# Nanobody design against a Rap1a immunity protein domain

The target was the Rap1a immunity protein domain-containing protein from Massilia horti.

Target sequence: MIFGLLVVVGGYAAGAGKTILFPPQLSSTDFVRQWRGAPGFPADWPPRVQGDKAYAEGYLAAVVDLTQGTKWCSPAQMEPGERDDRVIYAVEKSPTNTNAAKALLDQYVARFPCQ

Starting nanobody, numbered sequentially along the chain: QVQLVESGGGLVQPGGSLRLSCAASGFTLSDGSIGWYRQAPGKQRELVARFYRSGSTYYADSVKGRFTISGDNAKNTVYLQMNSLKPEDTAVYYCNAKRYDPDDFFSSNDYWGQGTQVTVSS

Modelled complex:
């Protein structure tokens, strides 16, 4: 950092005058937007949109890794990716903008209870 | 009535590229997902890639890094960009739309296109 101030958060560093210094709590509305990306092929997206998508993918992976098998159980018969798609779509249609991890977990628990 | 029209198939040399298109009518991407299956002679039909309504994607291991799927909600069309094509990619490629059933969470209706031939040959 040329400005003499460096904020490092989990391998993410931000420079002056542009991006966030430290990722805040992610809102469910922002998660859905980042997950969706943009029209067209990802390789043609602006680098910021590509980075946001990668962030959202890691974010979801962490929620699933922490909670699957304890808070909710993955369905035995569902095509690859459909489980997560159905959860994210439900979060998108929710009228409440809240913490993204909470919104996602609530949908996994509601839709895929353990037997 | 759901109709799926594939285009973009053809003959290409190994290492070449093709772009497949699937234009949907009577179905929108918000209804579920649209994907590509392929069937080579003497083999079972296999899922290659799928684009979900949320923006999620799926790729078979055999095509990861070479194929890219994308959707255009405005045109109600899903594209499959196929790069670095190999002879083993030779198959009939079928567009499939999966409409989720709002009354049965584990049920869906499948709709199929007519298929488009992709041939990778030297």
């Amino acid at each position: 950092m040329i400005f003499g101030l460096l904020v490092v958060v989990g391998g993410y560093a931000a420079g002056a005058g542009k991006t966030i210094l430290f990722p805040p709590q992610l809102s469910s509305t922002d998660f859905v937007r980042q997950w969706r990306g943009a029209p067209g092929f990802p390789a043609d997206w602006p680098p910021r949109v590509q980075g946001d998508k990668a962030y959202a993918e890691g974010y979801l992976a962490a929620v699933v890794d922490l909670t699957q098998g304890t808070k909710w159980c993955s369905p035995a018969q569902m095509e690859p990716g459909e489980r997560d798609d159905r959860v994210i779509y439900a979060v998108e249609k929710s009228p409440t903008n809240t913490n993204a991890a909470k919104a996602l977990l609530d949908q996994y628990v509601a839709r895929f209870p353990c037997q | 009535q759901v109709q799926l029209v594939e285009s973009g198939g053809g003959l290409v040399q190994p290492g070449g590229s093709l772009r497949l298109s699937c234009a949907a009518s009577g179905f929108t991407l918000s209804d579920g997902s649209i994907g590509w299956y392929r069937q080579a002679p003497g083999k079972q039909r296999e899922l290659v890639a799928r684009f979900y309504r949320s923006g999620s994607t799926y790729y078979a291991d055999s095509v990861k890094g070479r194929f890219t799927i994308s959707g255009d909600n405005a045109k109600n069309t899903v594209y499959l960009q196929m790069n670095s094509l190999k002879p083993e990619d030779t198959a009939v490629y079928y567009c499939n739309a999966k409409r989720y059933d709002p009354d049965d969470f584990f049920s869906s209706n499948d709709y199929w296109g007519q298929g488009t031939q992709v041939t990778v040959s030297s």

All structures and binding effects described here were predicted by computation, not measured.

## 1. R50P, F105L, F106H

Applied to the starting nanobody, the first working design, R50P, F105L and F106H were predicted to be detrimental to binding. In CDR2, proline gave up the salt bridge from R50 to target E79. In CDR3, L105 kept the phenylalanine's contacts, while H106 left target M78, and the pose shifted. The lost charge pair was a plausible cause, and the variant was dropped.

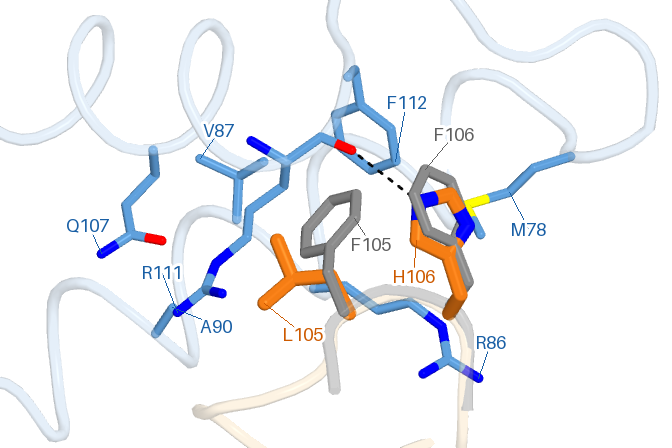
F105L and F106H near target M78, R86, R111 and F112, with the old binder overlaid on the new pose, old side chains gray, new ones orange and target residues blue. The close-ups each come from a single predicted structure, whose polar contacts are dashed; the discussion ignores those that don't recur across predictions.

## 2. R53N, S54Y, Y100N

R53N, S54Y and Y100N made a heavy loser in the prediction. All three original residues had bonded to D85 on a target helix. The asparagines only grazed the target, and bulky Y54 reached target E92 instead of hydrogen bonding to W35 and D85. Stripping D85 of these partners probably explained much of the loss.

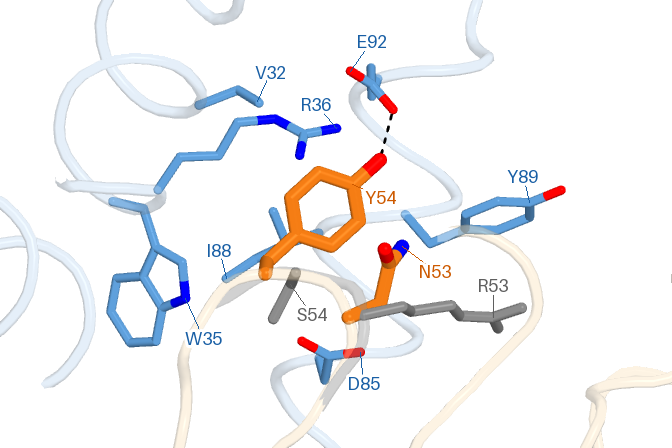
S54Y and R53N beside target W35, R36, D85, Y89 and E92.

## 3. G32L, Y100V

For G32L with Y100V, the predicted outcome was a loss of affinity. CDR1 position 32 made no steady contact either way. Valine, shorter and nonpolar, lay against target R86 and Y89 but lost the tyrosine's contacts with E82 and D85. The pose moved, and framework residues R19, T68 and S70 left target F41.

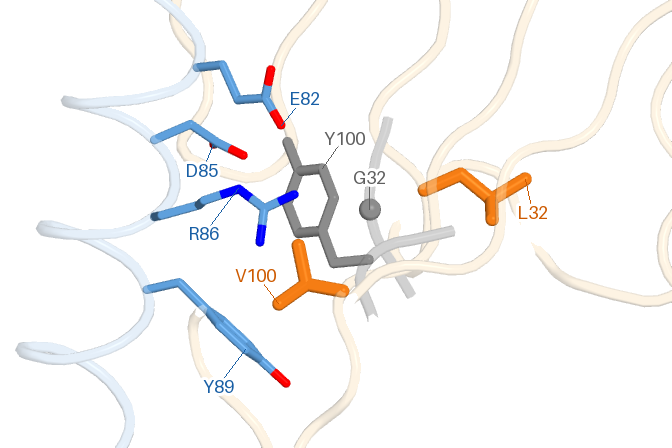
Y100V and G32L with target E82, D85, R86 and Y89.

## 4. R50S, K98F

With R50S and K98F, the binder was expected to bind far less tightly. R50 had paired with target E79, and CDR3 residue K98 with E79 and E82. No reliable pose emerged, so the new contacts were unknown. Removing both positive charges presumably left this acidic patch poorly matched.

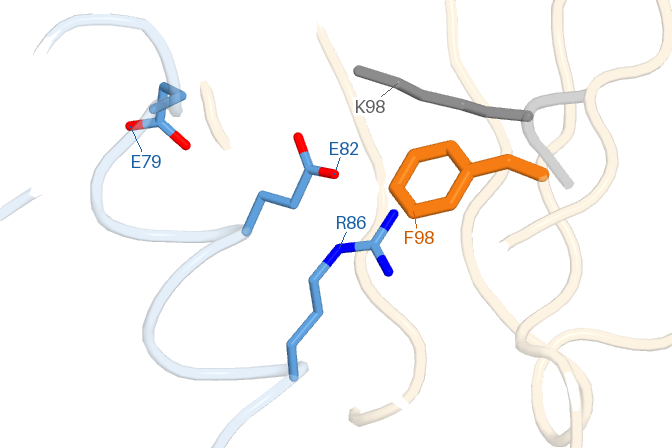
K98F with target E79, E82 and R86.

## 5. G32Y, I34M, P102D

With G32Y, I34M and P102D in place, predicted binding fell. D102 gained packing against target Y89, which proline had lacked, while neither CDR1 position touched the target steadily before or after. Framework residues R19, T68 and Y79 lost target F41, but the contacts did not reveal which substitution was responsible.

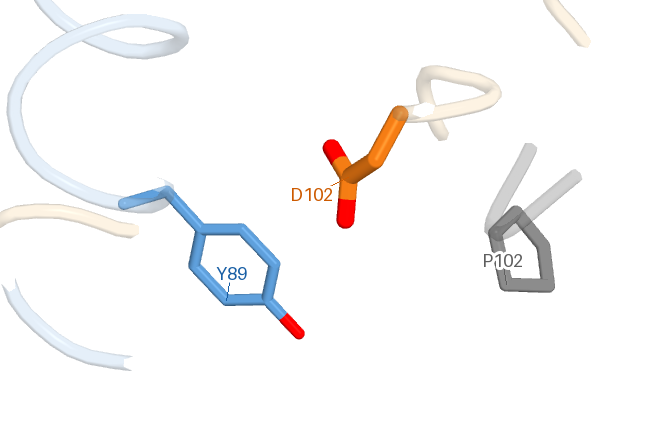
P102D near target Y89, with the old binder overlaid on the new pose.

## 6. G32I, G55F, F105W

Making G32I, G55F and F105W was predicted to compromise binding. I32 stayed off the target. F55 met target P42 but lost the glycine's backbone hydrogen bond to target K53. W105 kept its backbone bond to target R86, yet traded packing on R86, R111 and F112 for Y89 as the pose shifted. Tryptophan may have been too large for the phenylalanine's site.

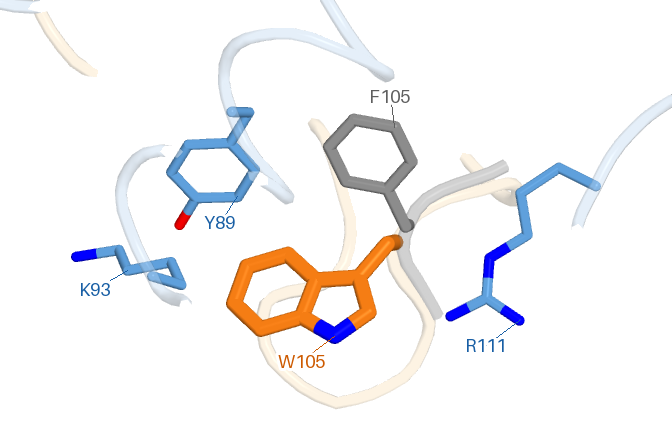
F105W with target Y89, K93 and R111, the old binder overlaid on the new pose.

## 7. K98H, F105Y

Applied together, K98H and F105Y were predicted to be harmful to binding. Histidine, usually uncharged, replaced the lysine's salt bridges to target E79 and E82 with a hydrogen bond to E82. In a shifted pose, Y105 lay against target Y89, A90 and K93, away from F112, and binder R53 lost its salt bridge to target D85. The working design remained the starting nanobody.

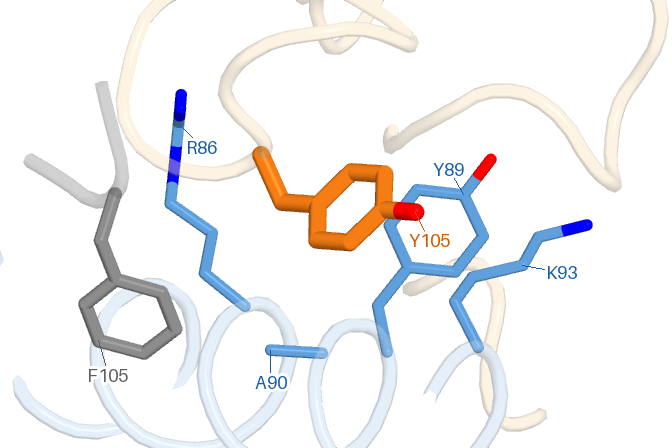
F105Y with target R86, Y89, A90 and K93, the old binder overlaid on the new pose.

## 8. R53G, S54A

R53G with S54A was a predicted winner. The side-chain bonds to target D85 and W35 disappeared from these positions, but G53, A54 and G55 all bonded to D85 through their backbones. Binder S56 also bonded to D85, and D31 to target Y89. Smaller side chains seemingly let the CDR2 backbone gather around the carboxylate. This became the working design.

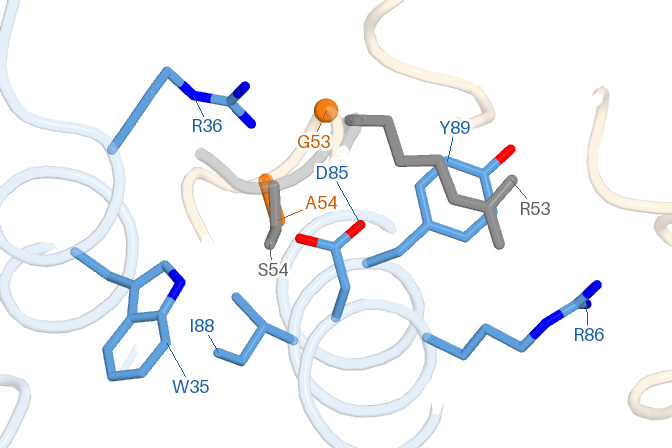
S54A and R53G near target W35, R36, D85 and I88.

## 9. Y100F, F105P

For Y100F with F105P, the prediction was reduced affinity. Without the hydroxyl, F100 lost its hydrogen bond to target D85 but still packed against R86 and Y89. P105 retained a backbone bond to target R86 while losing all the aromatic packing on R86, R111 and F112. Either loss could have mattered, and neither substitution was kept.

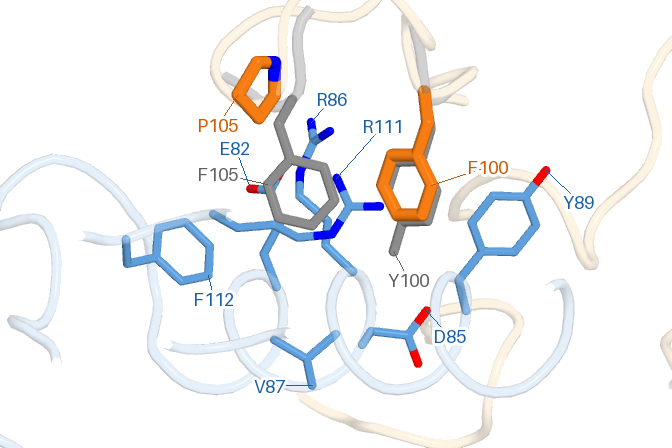
F105P and Y100F with target D85, R86, Y89, R111 and F112.

## 10. D31G, Y52F

With D31G and Y52F, the binder was expected to bind more tightly. G31 gave up a hydrogen bond to target Y89 and only brushed it. F52 lost the tyrosine's hydrogen bond to target E79 but stayed against G81, E82 and D85. The contacts did not explain the gain, although burying polar groups can cost more than their bonds repay. Both substitutions entered the working design.

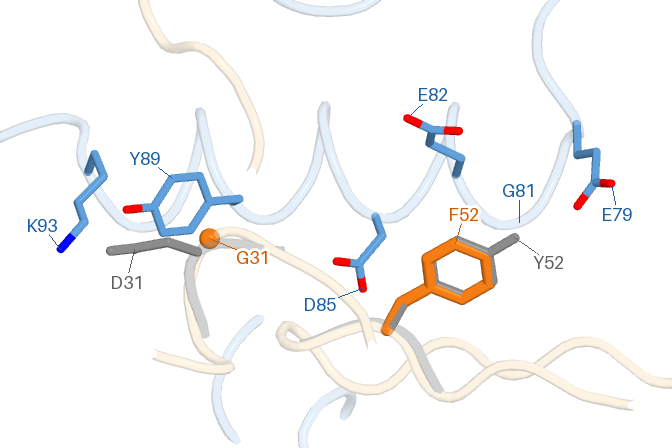
Y52F and D31G with target E79, G81, E82, D85 and Y89.

## 11. G53R, A54S, P102D

With G53R, A54S and P102D in place, predicted binding rose. The restored R53 and S54 regained their side-chain bonds to target D85, and S54 to W35, while G55 and S56 released D85. D102 packed against target Y89 and made a backbone bond to R111, and binder D101 added one to target R86.

All three joined the working design. Since P102D had accompanied a predicted loss in variant 5, and the opposite CDR2 substitutions a gain in variant 8, their value probably depended on context.

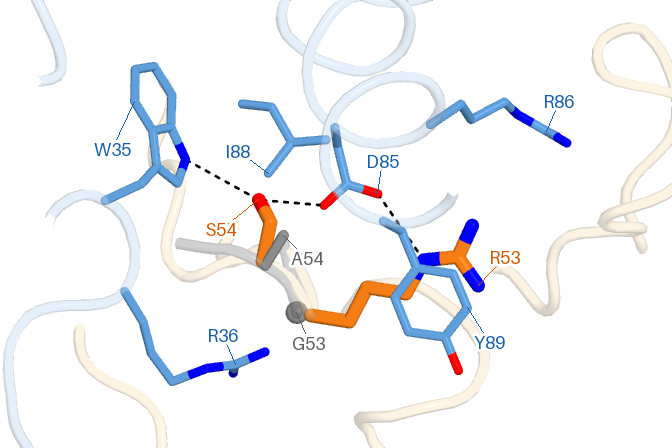
A54S and G53R near target W35, R36, D85 and Y89.

## 12. F52Y, F106S

Making F52Y and F106S was predicted to impair binding. Y52 recovered its hydrogen bond to target E79, but serine lost all the packing of F106 against target P75, M78 and F112. Binder D104 and F105 also lost backbone bonds to target R86, suggesting that the ring at 106 had helped seat CDR3. The variant was dropped.

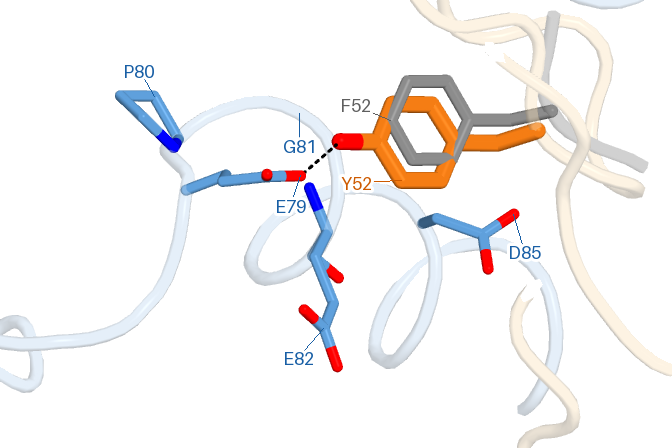
F52Y beside target E79, G81, E82 and D85.

## 13. D101G, D102Y, F105Y

Applied to the working design, D101G, D102Y and F105Y were predicted to be unfavorable for binding. Positions 101 and 102 lost their hold on target R86, Y89 and R111. Y105 stayed against target R111 and F112, adding a bond to the R111 backbone, but binder F106 left F112. Removing two aspartates near the target's arginines may have loosened the loop.

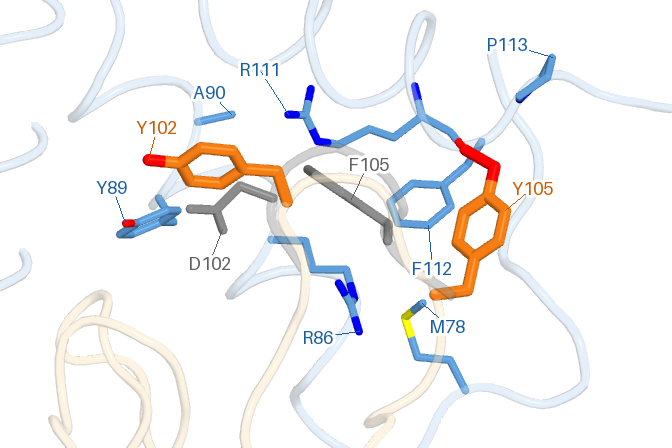
F105Y and D102Y with target R86, Y89, R111 and F112.

## 14. R53A, F105N, F106L

R53A, F105N and F106L made a predicted loser. A53 traded the salt bridge to target D85 for a backbone bond and left Y89. Polar N105 had no steady contact, and L106 kept target F112 but lost P75 and M78. Because a small residue at 53 had been tolerated in variant 8, the missing rings were the likelier cause.

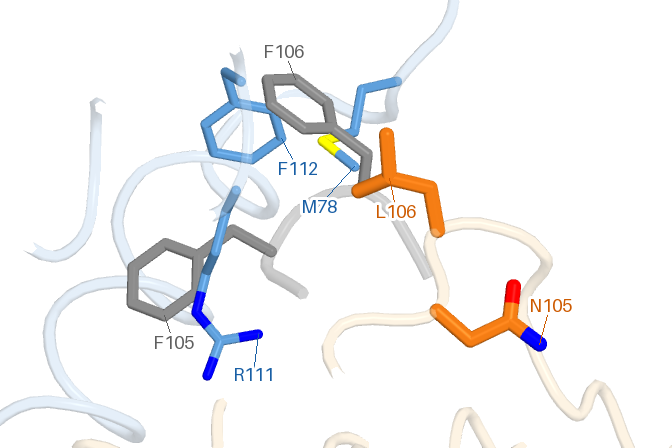
F105N and F106L near target M78, R111 and F112, with the old binder overlaid on the new pose.

## 15. F52Y, R53G

For F52Y with R53G, the predicted outcome was weaker affinity. Y52 bonded to target E79 and the E82 backbone, but binder Y37 and R50 lost their bonds to E79. G53 kept its backbone bond to target R36 while losing D85 and Y89. Unlike in variant 8, serine occupied position 54, and no new backbone bonds to D85 compensated.

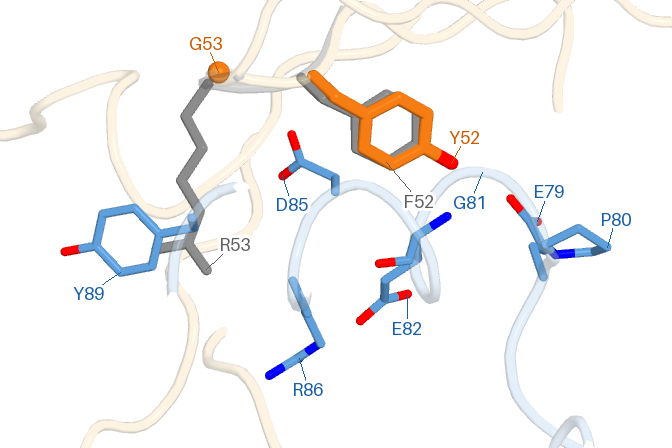
F52Y and R53G with target E79, E82, D85 and Y89.

## 16. S56E, S108G

With S56E and S108G, the binder was expected to bind much less tightly. In CDR2, E56 lost the serine's hydrogen bond to target W35 and paired with target K53, but sat close to the like-charged target E57. The pose shifted, and binder R53 lost target D85. S108 had only skimmed target R86 and G108 made no steady contact, so the glutamate was the likelier culprit.

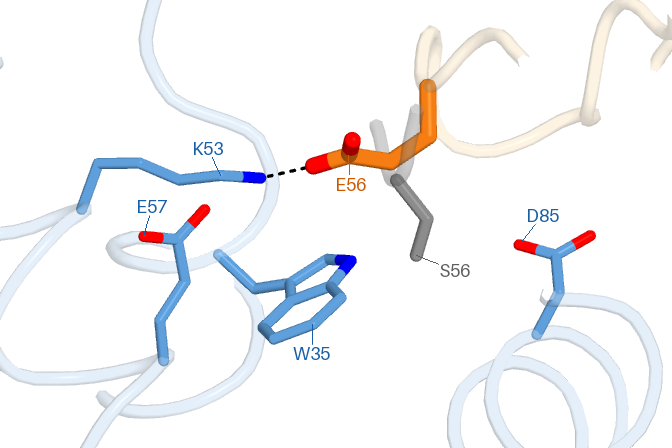
S56E among target W35, K53, E57 and D85.

## The final design and what the target favors

Variant 11 was the best overall, differing from the start by D31G, Y52F and P102D. It was predicted to bind far better than the start, with a confidently modelled interface.

Final sequence: QVQLVESGGGLVQPGGSLRLSCAASGFTLSGGSIGWYRQAPGKQRELVARFFRSGSTYYADSVKGRFTISGDNAKNTVYLQMNSLKPEDTAVYYCNAKRYDDDDFFSSNDYWGQGTQVTVSS

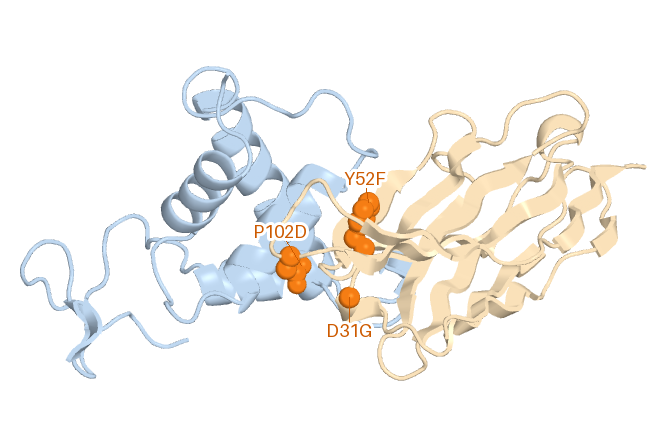
The final complex, with the target pale blue, the binder pale orange and side chains that differ from the start as orange spheres.

The predictions favored positive binder residues R50 and K98 by the target's acidic E79 and E82, with Y37 bonding to E79. They favored phenylalanine at 52 and tyrosine at 100 against target E82. Target D85 was best served by hydrogen-bond donors in CDR2, either from R53 and S54 or from the backbone of small residues. Small G55 and S56 suited target K53 and W35.

In CDR3, the predictions favored D101 and D102 in a loop whose backbone bonded to target R86 and R111, with phenylalanines at 105 and 106 covering the hydrophobic surface around target M78 and F112. Framework packing on target F41 completed the interface.

Although no substitution was tested alone, the predictions argued against bulk at binder positions 32, 54 and 55, negative charge at 56, removing the charge at 50 or 98, and replacing either CDR3 phenylalanine.